Engineer: The target is a DUF4160 domain-containing protein from Pseudomonadota: MLEPLEPKAGQPIPVGEDQSVDAAPFRVVMPTISMFYGIIVALMYEDNDRHHLPHFHVRYQDFKASIAIEDGRVLAGKFPPKQLKLVQAWVELHREDLFADWTLALNGEEPFRIAPLQ

The starting minibinder is: NKMTKEELIEELKDLEQTLKDAIKSLAELKKEVDKAEEEIKKGEEGAERRYVYYKGEYLFTQEIYESNAKIYNRDLAEYKAQ

Here is the predicted structure of the unmutated complex.
């Protein structure tokens, strides 16, 4: 992949034309824990030697973001406002399950699937 | 419907900040990935799990950067067309 470039106002940013991929010594796994309204929710296995903010990853079309479990705020990336509201409502309903999944990931265990937003 | 020129300016500013934050995160995550790689060479306990975590976050953050850069370019082209 191209090294990321800082944006400059009014100038296009090169994407996707020249890519290089470094060989990875270990497979990275990010299990899907829920899916609703075109939103894919995944949770990364956690490093139990460090204190990281509990979070999960969301994807919708070209949008990707990291979301805090505690309050549903966007930690990184951008998500369309409607879909973000859906994710945040889902977090309110399932916060305890999300923390349970985070705890499983801390222990290297597979997180369980959580009911989609209905 | 299409965003106004004023709305596009605000969106572009927000995207610029998101891209800057992603670049900072990528640099920090790269340092952690490199550290974990050295720890693996030394045989340190838990180094593989640290590598998997930081590499995973690094790759996802690259996806964030690339997706927001594409959106930035689309919005910039629309802004210039108005």

All structures and binding effects discussed here are predictions, not measurements.

What does E11S+E57D do to the binder?

Analyst: It is expected to hurt. Binder Glu11 forms a salt bridge with target Lys78, and Glu57 hydrogen-bonds to target His55 and His57. The mutant has no reliable pose. Serine drops a charge and aspartate may fall short of the histidines, so either could be responsible.

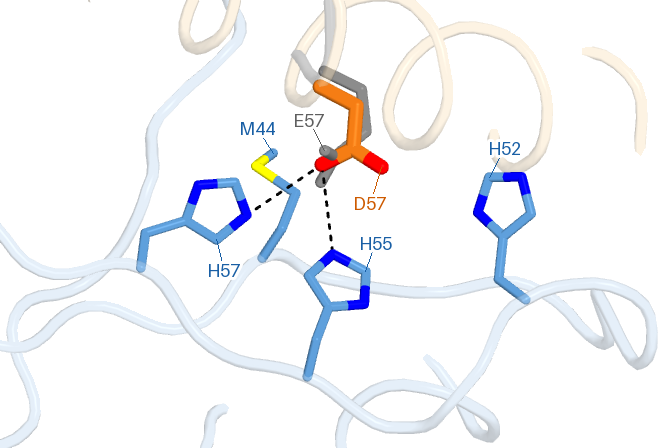
E57D near target His55 and His57, with the old side chain gray, the new one orange and target residues blue. Throughout, dashed lines are the polar contacts of just the one model drawn; only those that persist from model to model count as bonds in the text.

Engineer: What about I64E?

Analyst: A predicted loss. Binder Ile64 rests against target Lys64, Ala76 and Gly77. The glutamate cannot be placed with confidence, but a charge probably suits this snug spot poorly, even beside a lysine.

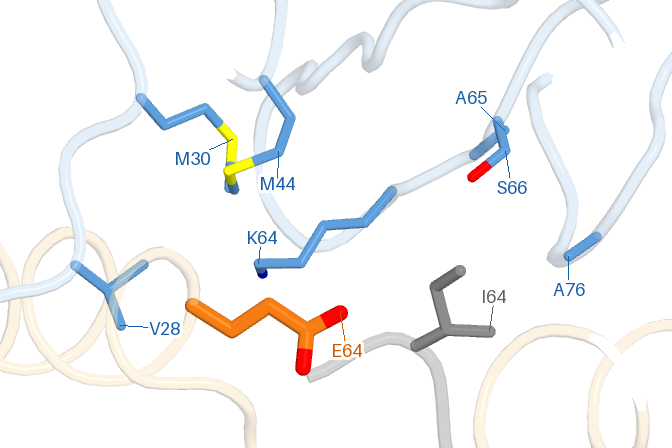
I64E overlaid on the earlier pose, near target Lys64 and Ala76.

Engineer: And K70Y+I71V?

Analyst: That mutant is predicted to bind worse. Binder Lys70 touches target Val15, and Ile71 meets target Phe63. Its pose is uncertain, leaving tyrosine's bulk and valine's shorter reach both plausible causes.

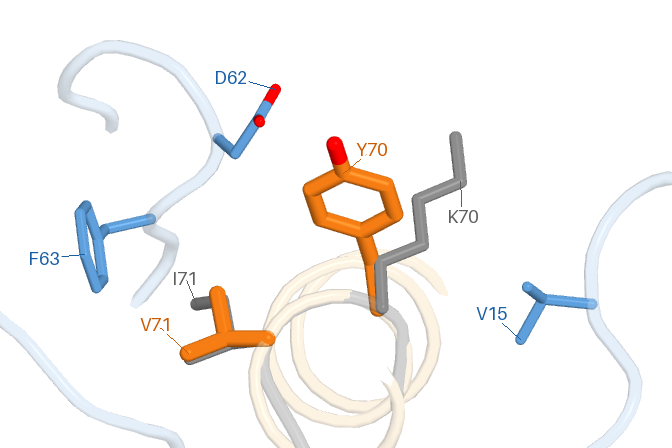
K70Y+I71V overlaid on the earlier pose, near target Val15, Asp62 and Phe63.

Engineer: How does F60K fare?

Analyst: It is computed to be unfavorable. Binder Phe60 lies against target Met30, His57, Arg59, Lys64 and Ala65. No dependable pose emerges, but lysine presumably sacrifices ring packing while bringing positive charge near like charges.

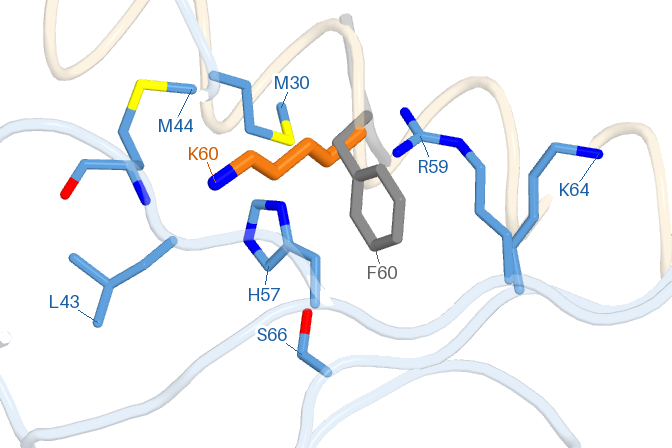
F60K overlaid on the earlier pose, near target Met30, Arg59 and Lys64.

Engineer: What happens with E57H+R74N?

Analyst: A large predicted loss. It removes both the binder carboxylate that engages target His55 and His57 and the arginine that pairs with target Asp62. Either may matter, and the new contacts are unresolved.

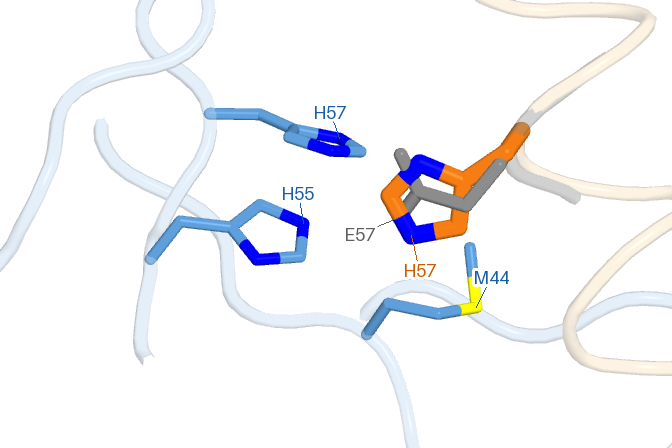
E57H overlaid on the earlier pose, near target His55 and His57.

Engineer: And R49Y+Y51R?

Analyst: The predicted effect is negative. Binder Arg49 hydrogen-bonds to the backbone of target Leu106, while Tyr51 leans on target Pro25 and Phe26. The swap may spoil both interactions, though the pose is too uncertain to tell.

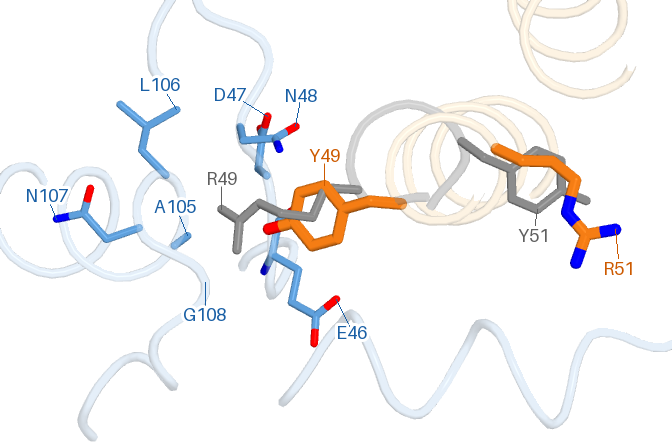
R49Y+Y51R near target Asn48, Leu106 and Asn107.

Engineer: What does E32W do, in the first helix?

Analyst: It is expected to hurt, so the starting design remains the incumbent. Binder Glu32 has no persistent target contact here and the mutant has no trustworthy pose, so contacts do not explain this.

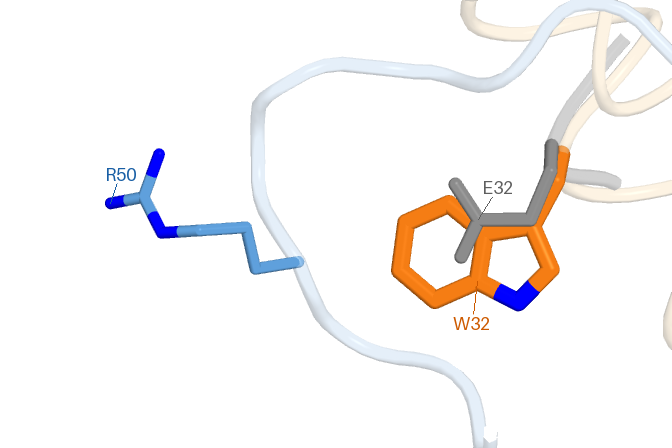
E32W near target Arg50.

Engineer: What about L19Y?

Analyst: A predicted gain, making this the incumbent. Binder Leu19 sits against target Pro7, which the tyrosine only grazes. Binder Tyr51 gains contact with target Ala24, while Ile23 loses target Glu6 and Lys80 loses its backbone hydrogen bond to target Gly10. These changes offer no clear explanation.

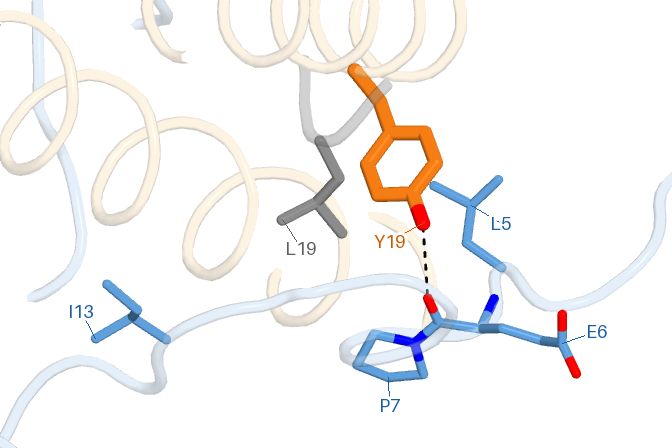
L19Y near target Leu5, Glu6 and Pro7.

Engineer: On that background, how does T18K+F60W fare?

Analyst: It is predicted to bind better, and both mutations carry forward. Binder Trp60 keeps phenylalanine's packing and adds a hydrogen bond to target Ser66, as its ring NH allows. Lys18 keeps threonine's contact with target Gly77, hydrogen-bonds to that backbone and reaches target Lys78. Binder Glu63 also gains a salt bridge to target Lys64, although Ile64 leaves target Gly77. Neither mutation can take sole credit.

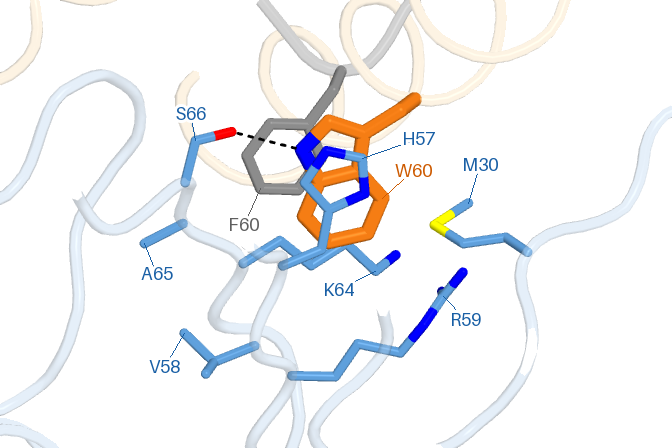
F60W near target Met30, His57, Arg59 and Ser66.

Engineer: And E32W+E57W?

Analyst: The predicted effect is strongly negative. In this incumbent, binder Glu32 pairs with target Arg50, and Glu57 still bonds to target His55 and His57. The mutant lacks a reliable pose; losing either acid, or crowding the histidines, could be responsible.

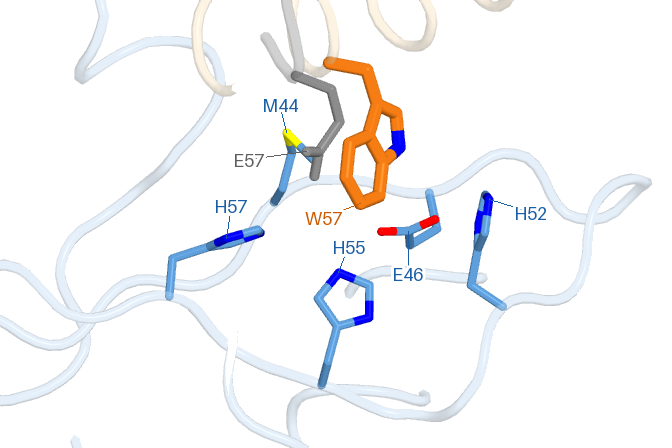
E57W near target His52, His55 and His57.

Engineer: What does N68L do?

Analyst: It brings a large predicted gain and joins the incumbent. Binder Asn68 only brushes target Gly77 and Lys78, whereas leucine settles onto Gly77. Glycine leaves its backbone accessible, and a nonpolar side chain probably covers it more cheaply than an amide that must shed water. Binder Ile64 regains Gly77, Val52 meets target Phe26 and Ser67 bonds to the backbone of target Lys64, though Lys70 loses a salt bridge to target Asp62.

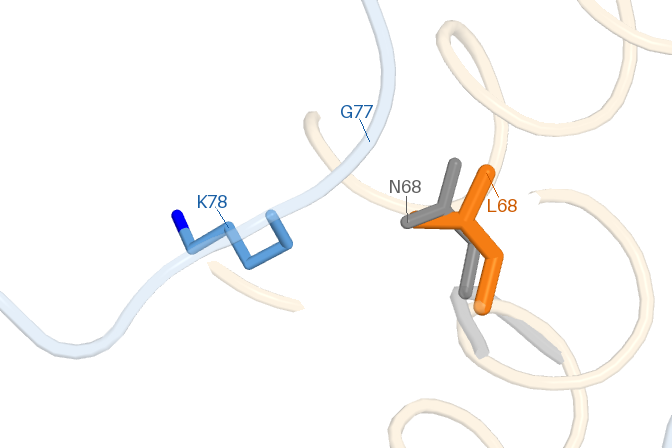
N68L near target Gly77 and Lys78, with the old binder overlaid on the new pose.

Engineer: How about Q62Y?

Analyst: The predicted effect is neutral, so the incumbent stays. Binder Gln62 has no stable partner, while tyrosine reaches target Gln11. The pose shifts, adding contacts with target Pro7 and Pro14 but shedding others with Asn107 and Gly77, perhaps an even trade.

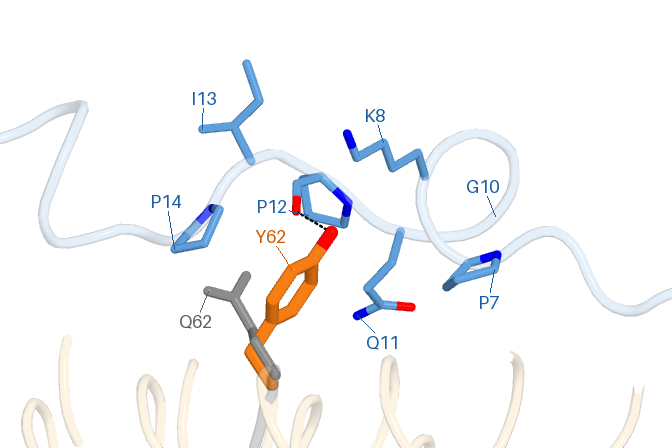
Q62Y near target Pro7, Gln11 and Pro14.

Engineer: And R49T+V52W?

Analyst: It is computed to be highly unfavorable. Binder Arg49 engages target Asn48, Asn107 and the Leu106 backbone, and Val52 touches target Phe26. Neither replacement holds a contact. The binder shifts, with Ile40 and Glu48 leaving target Phe26 and Lys55 leaving target Val28. A lost arginine anchor or an oversized tryptophan could explain that.

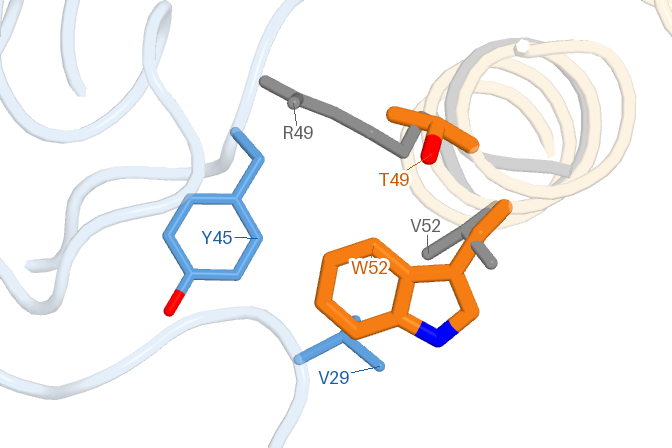
R49T+V52W near target Val29 and Tyr45, with the old binder overlaid on the new pose.

Engineer: What happens with R50H?

Analyst: Predicted binding is about the same, and the mutation is not kept. Binder His50 retains arginine's contact with target Asp47 and adds a hydrogen bond, which may merely replace one with water.

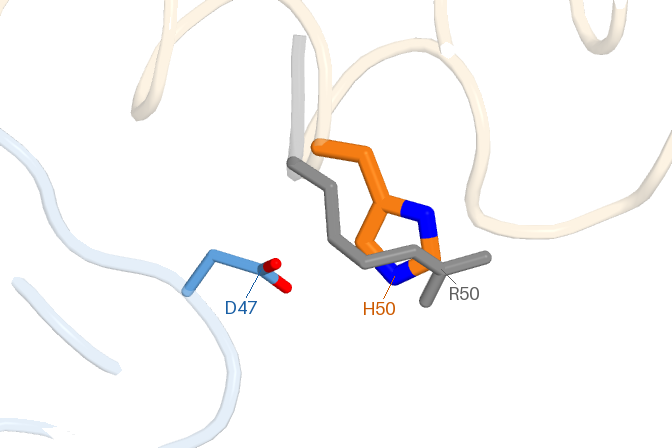
R50H beside target Asp47.

Engineer: And K13Y?

Analyst: No appreciable change is predicted, so the incumbent stands. Neither side chain at binder position 13 consistently touches the target, which probably explains the indifference.

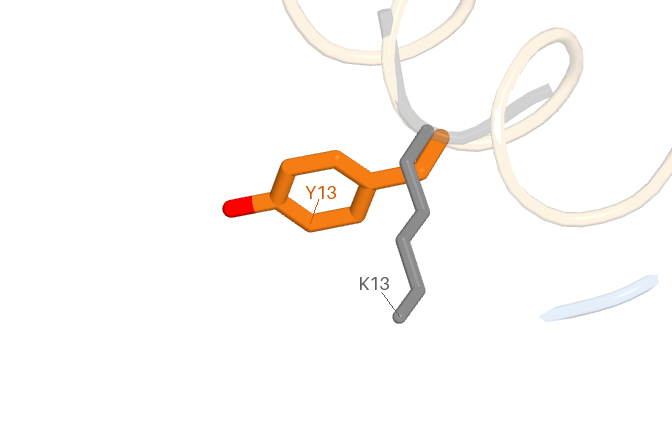
K13Y, with no target residue close enough to draw.

Engineer: What about K18I+W60F?

Analyst: That pair is expected to hurt. Binder Phe60 keeps the packing but loses the hydrogen bond to target Ser66, and position 18 trades target Lys78 for Gly77. Binder Glu63 also loses its salt bridge to target Lys64. This fits the earlier predicted gain at these positions, again without separating them.

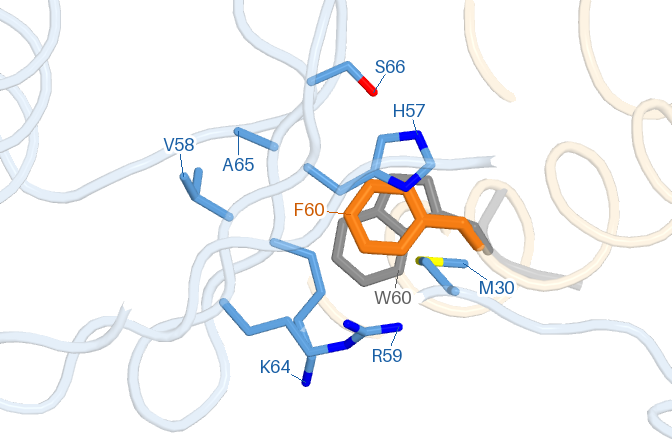
W60F near target Met30, Lys64 and Ser66, with the old binder overlaid on the new pose.

Engineer: How does E48F+Y72R fare?

Analyst: It is predicted to bind much worse. Binder Glu48 lies against target Phe26, while Tyr72 has no lasting contact in the incumbent. Without a credible mutant pose, the cause is unclear.

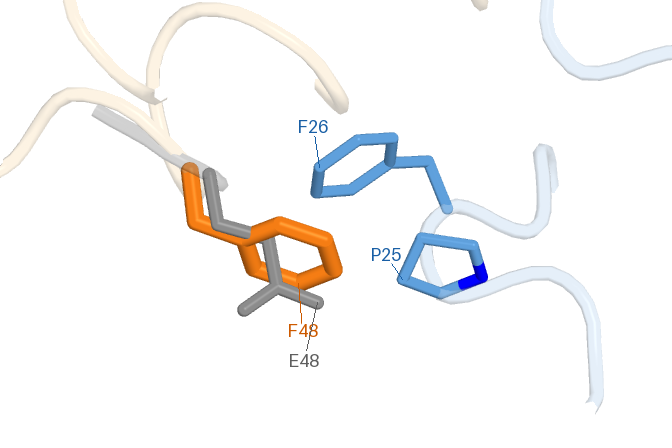
E48F overlaid on the earlier pose, near target Pro25 and Phe26.

Engineer: Which design is best overall?

Analyst: The one carrying T18K+L19Y+F60W+N68L, predicted to bind far better than the start, with a confidently modelled interface: NKMTKEELIEELKDLEQKYKDAIKSLAELKKEVDKAEEEIKKGEEGAERRYVYYKGEYLWTQEIYESLAKIYNRDLAEYKAQ

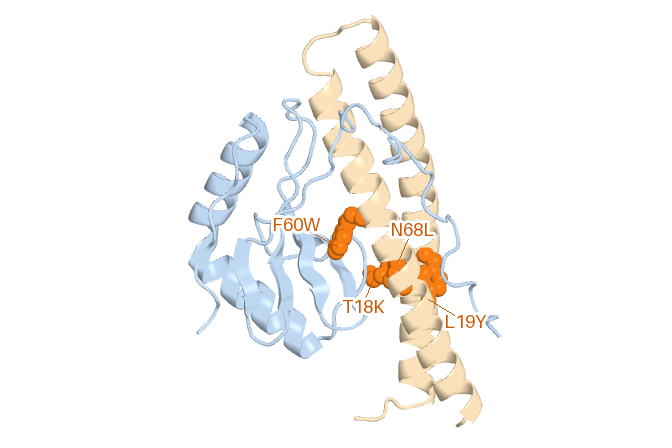
The final complex, with the target pale blue, the binder pale orange and the mutated side chains as orange spheres.

Engineer: What does this target want from a binder?

Analyst: The predictions favor an interface carried mainly by the second helix. At its center, they favor Glu57 facing target His55 and His57, and an aromatic residue at 60, with tryptophan reaching target Ser66. Nonpolar Ile64 and Leu68 cover target Gly77, and leucine gives the largest predicted gain from a single mutation. In the first helix, they favor Tyr19, finally against target Leu5, and Lys18, though only its pairing with Trp60 has support.

The best model also retains Glu11 and Asp14 opposite target Lys78, Glu63 opposite target Arg59 and Lys64, and Arg49 at the backbone of target Leu106. Binder Ile40, Glu48, Tyr51 and Val52 surround target Phe26.

The predictions argue against lysine at 60, glutamate at 64 and tryptophan at 32. They also discourage replacing Glu57, Arg49 or the residues around target Phe26, although that evidence comes entirely from paired mutations.